The target is N-acetylmuramoyl-L-alanine amidase.

Target sequence: MTTFSLHRGARWIGIACTATTLLHAAVSPASALAAGPRVALDAGHSPAQPGARSAGGAPEHRFNTTLRARVADDLRAAGASVAYTAGDDEEIALQARSSRVPDADLFVSLHHDSMQQAYIDAGRQREFHGFAIFVSARNPDYQQSLRCAKAIGARLRAAGQQPSLYHAEPIRGENRPIIDGTLGIHRFDDLVVLRTARMPALLIEAGVIANPDEEARLQQPATVARVAGAISAGVLDCSRTASRL

Starting minibinder: MSDDEEVEELIEFLVRKYGFELDKDGNPKPTPKSRANFDLEESMERFGSAKSLALLAAVVKAMR

This is the structural model for those sequences.
């Protein structure tokens, strides 16, 4: 296929010169590559508000920042622009998180899950495992939020991760509608970071750290890499779909 | 959901998630377990209505 060459941008892609050239193609082809998405990455909680405690007593925020760092590395290596909503040690109000990156194409909040205290008291914590993804119908671009949630959920499943439907249990405080049970997608319209975002937004619970088996799994660098790779690939998948407009 | 429905949901969430009990008027009452487990930020993220935030402020005061 000839016809096309290109380019310039470093990059580790060379283009033979040959001939010129031909390349074709694409011409303007570089445009399809040049504009990666700008992603606001949010690690839920903060040092002063550390979130849930894992089965071993570690703060959720530590798991969130570890996952965020790897997602950021993967996205940047693929050409996306990534901005953190807050530094690892920074305190930030919930309503400010997405507005710190007002030009983001997508806001992704990374969390790790827990469960109701009654389940922990009953020794049932190993029954709860897997990822969940939340979107909000109050977000101004619910459809793109949902497209990205589906792309990420599909990549997580392809990477061997299991969905959790815990948040759809019919009890007060949970009872979130399931949008796609095979992909762990729930609707949570009033979730503050999602409804206050002015761009497509989703929140990922990457696994249930109050479950000791899940904590052990999610502390492994290989698991973090696999989960982060799936999340980043899903972000890129839904960004390509949006750019076809 | 109305603000009143959200407050009812928040009360049950506090009881089930953190181990609060209810007093005779149906208001959240701290326990040793809820003092250890309560997460204000999680609660505010899920329940952000003006009435919910007022209830959470009262809970924080009772936790002192």
């Amino acid at each position: 296929m000839t016809t096309f060459s290109l380019h310039r941008g470093a990059r580790w892609i060379g283009i033979a010169c040959t001939a010129t050239t031909l390349l074709h193609a694409a011409v303007s082809p570089a445009s399809a590559l040049a504009a990666g998405p700008r992603v606001a990455l949010d690690a839920g909680h903060s040092p002063a508000q550390p979130g849930a405690r894992s089965a071993g007593g570690a703060p959720e925020h530590r798991f969130n920042t570890t996952l965020r760092a790897r997602v950021a590395d993967d996205l940047r290596a693929a050409g996306a622009s990534v901005a953190y909503t807050a530094g690892d040690d920074e305190e930030i109000a919930l309503q400010a998180r997405s507005s710190r990156v007002p030009d983001a194409d997508l806001f992704v909040s990374l969390h790790h899950d827990s469960m109701q205290q009654a389940y922990i008291d009953a020794g049932r914590q190993r029954e709860f495992h897997g990822f969940a993804i939340f979107v909000s119908a109050r977000n101004p671009d619910y459809q793109q939020s949902l497209r990205c949630a589906k792309a990420i959920g599909a990549r997580l499943r392809a990477a061997g991760q299991q969905p959790s439907l815990y948040h759809a249990e019919p009890i007060r405080g949970e009872n979130r509608p399931i949008i796609d049970g095979t992909l762990g997608i729930h609707r949570f319209d009033d979730l503050v970071v999602l409804r206050t975002a002015r761009m497509p937004a989703l929140l990922i619970e990457a696994g249930v750290i109050a479950n000791p088996d899940e904590e052990a799994r999610l502390q492994q660098p290989a698991t973090v890499a696999r989960v982060a790779g799936a999340i980043s690939a899903g972000v890129l998948d839904c960004s390509r779909t949006a750019s076809r407009l | 959901m109305s603000d009143d429905e959200e407050v009812e949901e928040l009360i049950e969430f506090l009881v089930r998630k953190y181990g609060f009990e209810l007093d005779k008027d149906g208001n959240p009452k701290p326990t040793p377990k809820s003092r250890a487990n309560f997460d204000l930020e999680e609660s505010m993220e899920r329940f952000g209505s003006a009435k919910s935030l007022a209830l959470l402020a009262a809970v924080v005061k009772a936790m002192r």

All structures and changes in binding described here are computed predictions, not laboratory measurements.

## Candidate 1

The binder mutations Glu9→Lys/Lys17→Ala are predicted to underperform the starting design by a wide margin. In the binder's first helix, Glu9 rests against target Arg172 and hydrogen-bonds to the Gly173 backbone, while Lys17 lies against target Met115. The variant cannot be placed reliably. A positive charge beside Arg172 or lost packing at Met115 could each be responsible.

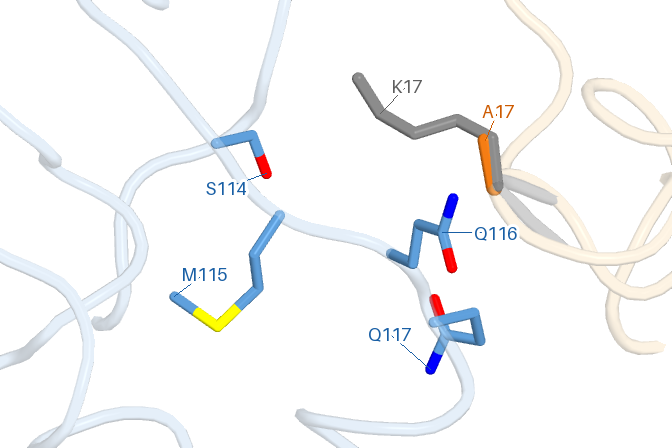
Lys17→Ala overlaid on the earlier pose, with the old side chain gray, the new one orange and target residues, including Met115 and Gln117, blue. In every panel, a dashed line is a polar contact in that particular model; the text follows the consensus of the predictions, so the two can differ.

## Candidate 2

Glu41→Asp on the binder sends predicted binding sharply down. Glu41, in the third helix, forms a salt bridge with target Arg97 and a hydrogen bond with target His45. Aspartate keeps the charge but yields no dependable pose, suggesting that its shorter side chain cannot reach these partners.

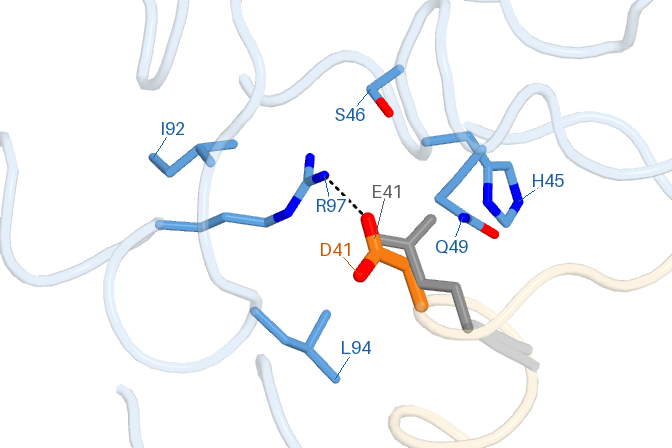
Glu41→Asp beside target His45, Gln49, Leu94 and Arg97.

## Candidate 3

With Phe13→Gln, the modelled complex seems far more loosely bound. The phenylalanine, on the binder's first helix, covers target Gly173, and without it the binder's position is uncertain. Glycine leaves the loop backbone accessible, and a flat ring probably fits that surface better than a flexible amide.

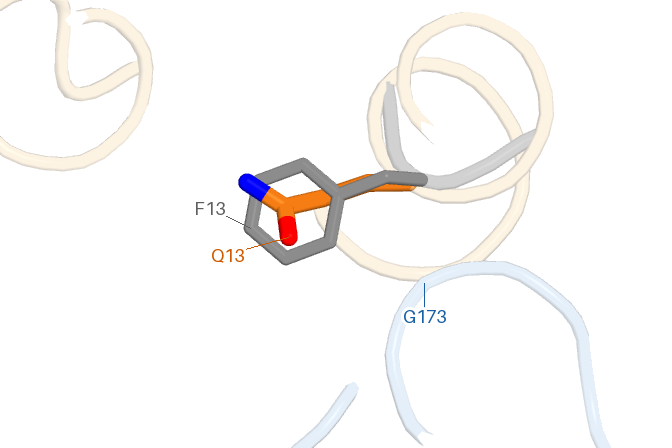
Phe13→Gln overlaid on the earlier pose beside target Gly173.

## Candidate 4

Once Asn37→Arg is introduced, the predicted interaction strengthens greatly. Asn37, in the binder's second helix, hydrogen-bonds to target Gln117. Arginine keeps that partner and adds hydrogen bonds to target Ser114 and the Met115 backbone. Its reach and donor-rich tip plausibly explain the gain, although binder Arg16 loses its hydrogen bond to target Gln116. This candidate becomes the current lead.

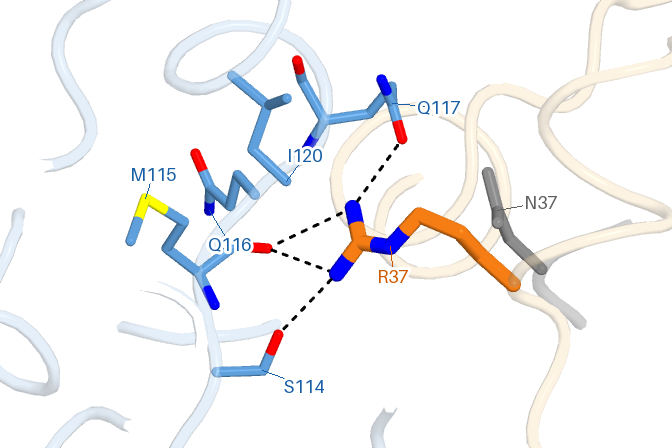
Asn37→Arg with target Ser114, Met115 and Gln117.

## Candidate 5

Predicted affinity after Glu45→Gln stands far below that of the current lead. Glu45, in the binder's third helix, nestles among target Leu94, Leu191 and Val193, its backbone hydrogen-bonded to that of target Val192. Glutamine is similar in size but uncharged. No trustworthy arrangement emerges, and the old contacts do not explain the loss.

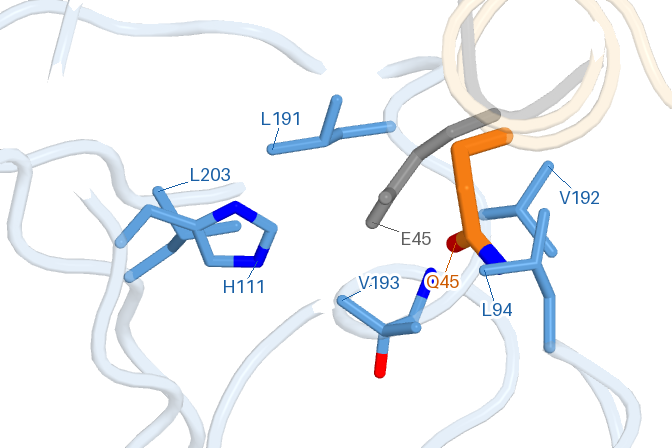
Glu45→Gln overlaid on the earlier pose among target Leu94, Leu191, Val192 and Val193.

## Candidate 6

Glu45→Gln/Phe47→Tyr yields a binder expected to grip the target much less firmly than the current lead. Phe47, in a binder loop, only grazes target Gly173. The complex is again unresolved, so adding a hydroxyl to this ring does not rescue Gln45.

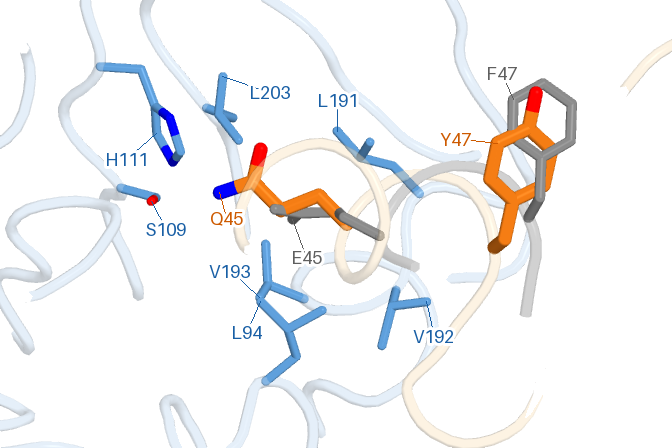
Glu45→Gln/Phe47→Tyr overlaid on the earlier pose, with target Leu94, Leu191 and Val193.

## Candidate 7

The pair Arg16→Tyr/Glu41→Ile falls far short of the current lead in the prediction. Binder Arg16 leans on target Ile171, while Glu41 engages target His45 and Arg97. Isoleucine cannot supply those polar interactions, a likely liability, but with both positions changed and no reliable pose, the effects cannot be separated.

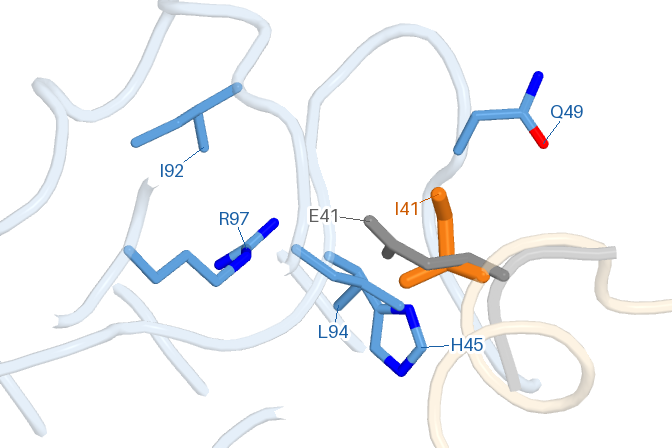
Glu41→Ile near target His45, Leu94 and Arg97.

## Candidate 8

Tyr18→Gln/Arg46→His on the binder lowers computed binding steeply. Tyr18 merely brushes target Gln117, whereas Arg46 pairs with target Glu174, hydrogen-bonds to the Gly173 backbone and lies against Phe188. The new contacts are uncertain. The shorter, largely neutral histidine is the likelier cause, though it is not tested alone.

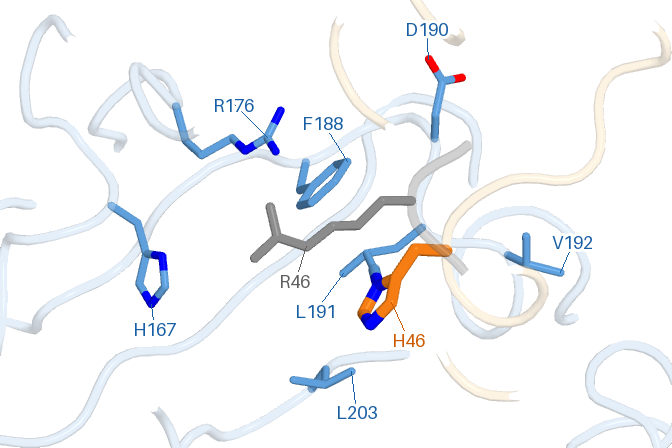
Arg46→His near target His167, Arg176 and Phe188.

## Candidate 9

With Phe47→Tyr/Gly48→Ser, the modelled complex seems more tightly bound. Binder Gly48 has no persistent partner, but serine's hydroxyl offers a hydrogen-bonding group, and Ser48 bonds to target Arg195. Tyr47 only skims target Gly173 and Arg176. Elsewhere, binder Glu9 gains packing against Gly173 and a salt bridge with Arg176, while binder Arg16 leaves target Ile171. Either mutation may contribute, and both pass into the current lead alongside Arg37.

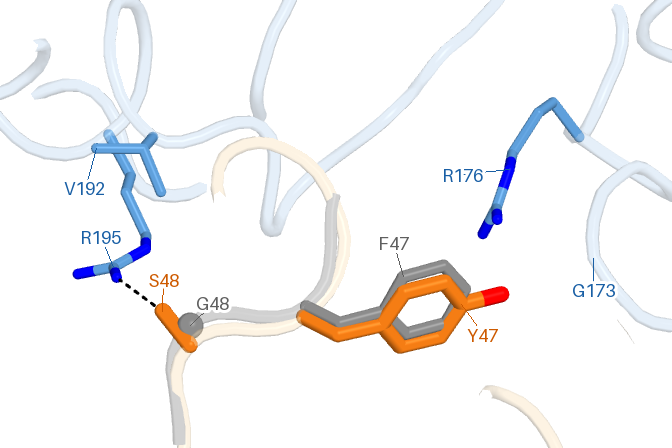
Phe47→Tyr/Gly48→Ser with target Gly173, Arg176 and Arg195.

## Candidate 10

Once Lys33→Leu is introduced, the predicted interaction weakens severely. Lys33, in the binder's second helix, lies along target Gln117 and forms a salt bridge with target Asp121. The variant finds no convincing placement, probably because leucine offers hydrocarbon surface without the complementary charge.

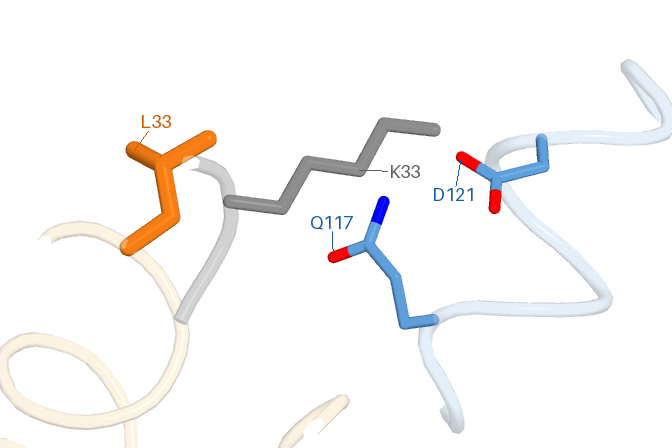
Lys33→Leu overlaid on the earlier pose beside target Gln117 and Asp121.

## Candidate 11

Computed affinity after Glu8→Trp/Lys17→Phe stands below that of the current lead. Glu8 lightly touches target Arg172, and tryptophan finds no lasting contact. Phe17 keeps lysine's contacts with target Met115 and Gln117 and adds packing against Gln116. Binder Glu9 switches its salt bridge from target Arg176 to Arg172, while binder Glu12 loses its own to Arg172. This rearrangement may outweigh new hydrogen bonds elsewhere, but no single cause is clear.

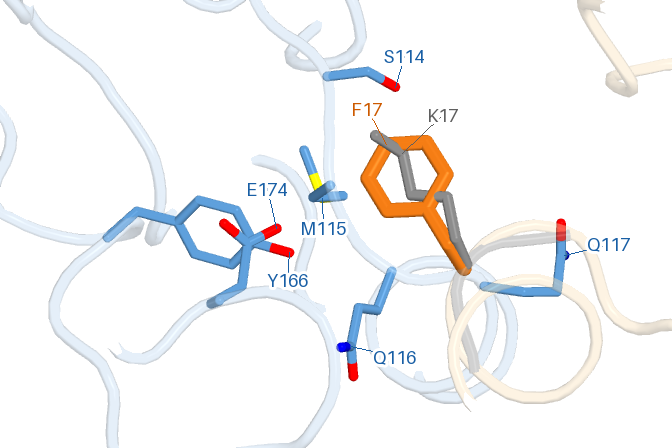
Lys17→Phe beside target Met115, Gln116 and Gln117.

## Candidate 12

Arg37→His/Arg46→Lys yields a binder predicted to hold the target far less firmly than the current lead, with no well-defined pose. Histidine probably cannot span target Ser114, Met115 and Gln117 as Arg37 does. Lysine preserves the charge facing target Glu174 but lacks arginine's broad, flat hydrogen-bonding group. Either loss could matter.

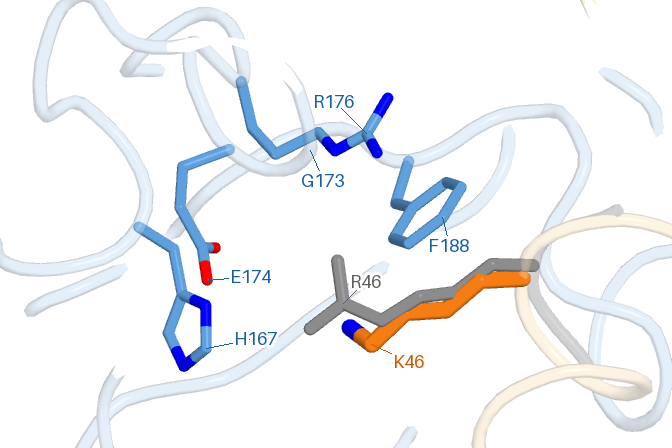
Arg46→Lys near target Gly173, Glu174 and Phe188.

## Candidate 13

The pair Phe13→Arg/Arg16→Thr is predicted to underperform the current lead. Arg13 replaces ring packing on target Gly173 with a hydrogen bond to its backbone and a salt bridge to Glu174. Thr16 keeps the backbone bond to target Gln117 and adds a hydrogen bond to Gln116, while binder Lys17 loses contact with target Met115. Polar groups must shed water to pair, so the new bonds may not repay the lost packing.

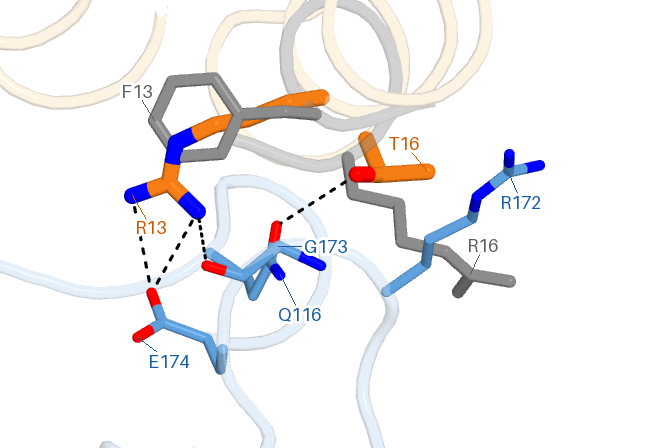
Phe13→Arg/Arg16→Thr with target Gln116, Gly173 and Glu174.

## Candidate 14

Arg37→Tyr/Tyr47→Thr on the binder brings expected binding far below the current lead's, and leaves the docking in doubt. Tyr47 has only glancing contacts, so the likelier cause is that a rigid ring at position 37 cannot reproduce arginine's bonds to target Ser114, Met115 and Gln117.

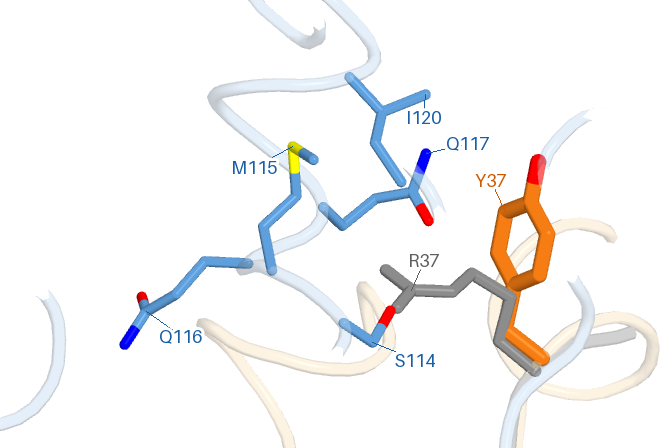
Arg37→Tyr overlaid on the earlier pose near target Ser114, Met115 and Gln117.

## Candidate 15

With Lys17→Arg/Glu45→Gln, the modelled complex seems more tightly bound than the current lead, and both mutations are kept. Arg17 retains the backbone bond to target Gln117 but gives up packing on Met115. Gln45 preserves glutamate's contacts and adds a hydrogen bond to the backbone of target Val192, plausibly because an amide can donate where a carboxylate cannot.

Yet Gln45 fares very poorly in candidates 5 and 6. This binder differs from candidate 6 only by Arg17 and Ser48, so one or both apparently make glutamine acceptable, although the contacts do not show how.

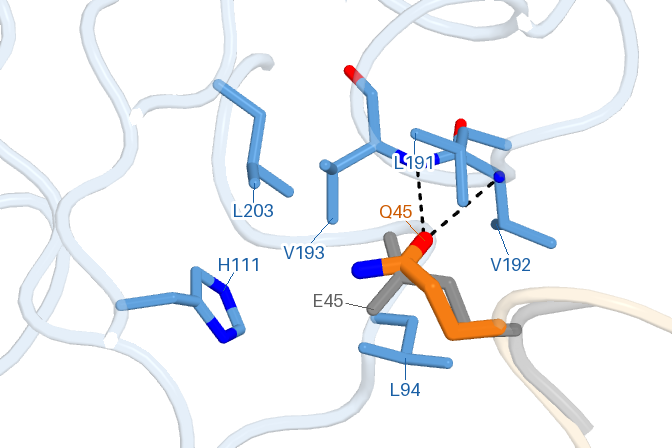
Glu45→Gln among target Leu94, Leu191, Val192 and Val193.

## The resulting design

Candidate 15 ranks highest, with predicted binding far above that of the start. It carries Lys17→Arg/Asn37→Arg/Glu45→Gln/Phe47→Tyr/Gly48→Ser.

Final sequence: MSDDEEVEELIEFLVRRYGFELDKDGNPKPTPKSRARFDLEESMQRYSSAKSLALLAAVVKAMR

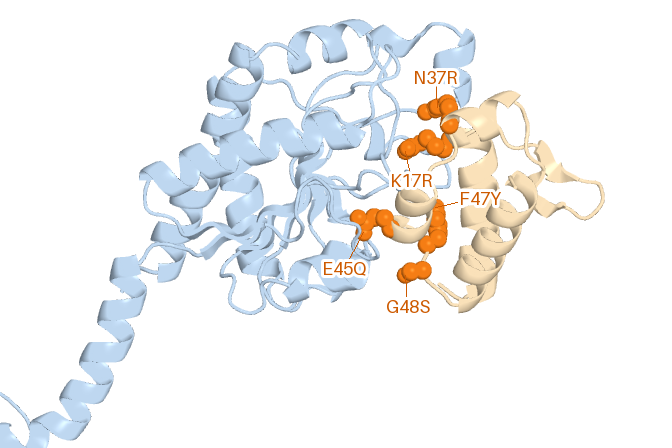
The final complex, with the target pale blue, the binder pale orange and side chains that differ from the start as orange spheres.

The predictions favor long polar side chains matched to particular target partners. Binder Arg37, the only gain isolated to a single mutation, reaches target Ser114, Met115 and Gln117. Binder Lys33 supplies a positive charge for target Asp121, and binder Glu41 an acid long enough for target His45 and Arg97. Binder Arg46 appears to suit target Glu174 and Phe188, though it is changed only in pairs.

Along the binder's first helix, the models favor a ring at position 13 over target Gly173, and retain glutamates near target Arg172 and Arg176. Binder Tyr47 and Ser48 are favored together, with serine reaching target Arg195. Position 45 needs to fit among target Leu94, Leu191 and Val193, and glutamine is favored there only in the design that also has Arg17, Tyr47 and Ser48.

The predictions argue against shortening binder Glu41, making Lys33 hydrophobic, replacing Arg37 or Arg46, or trading Phe13 for a polar side chain, even one that makes new bonds.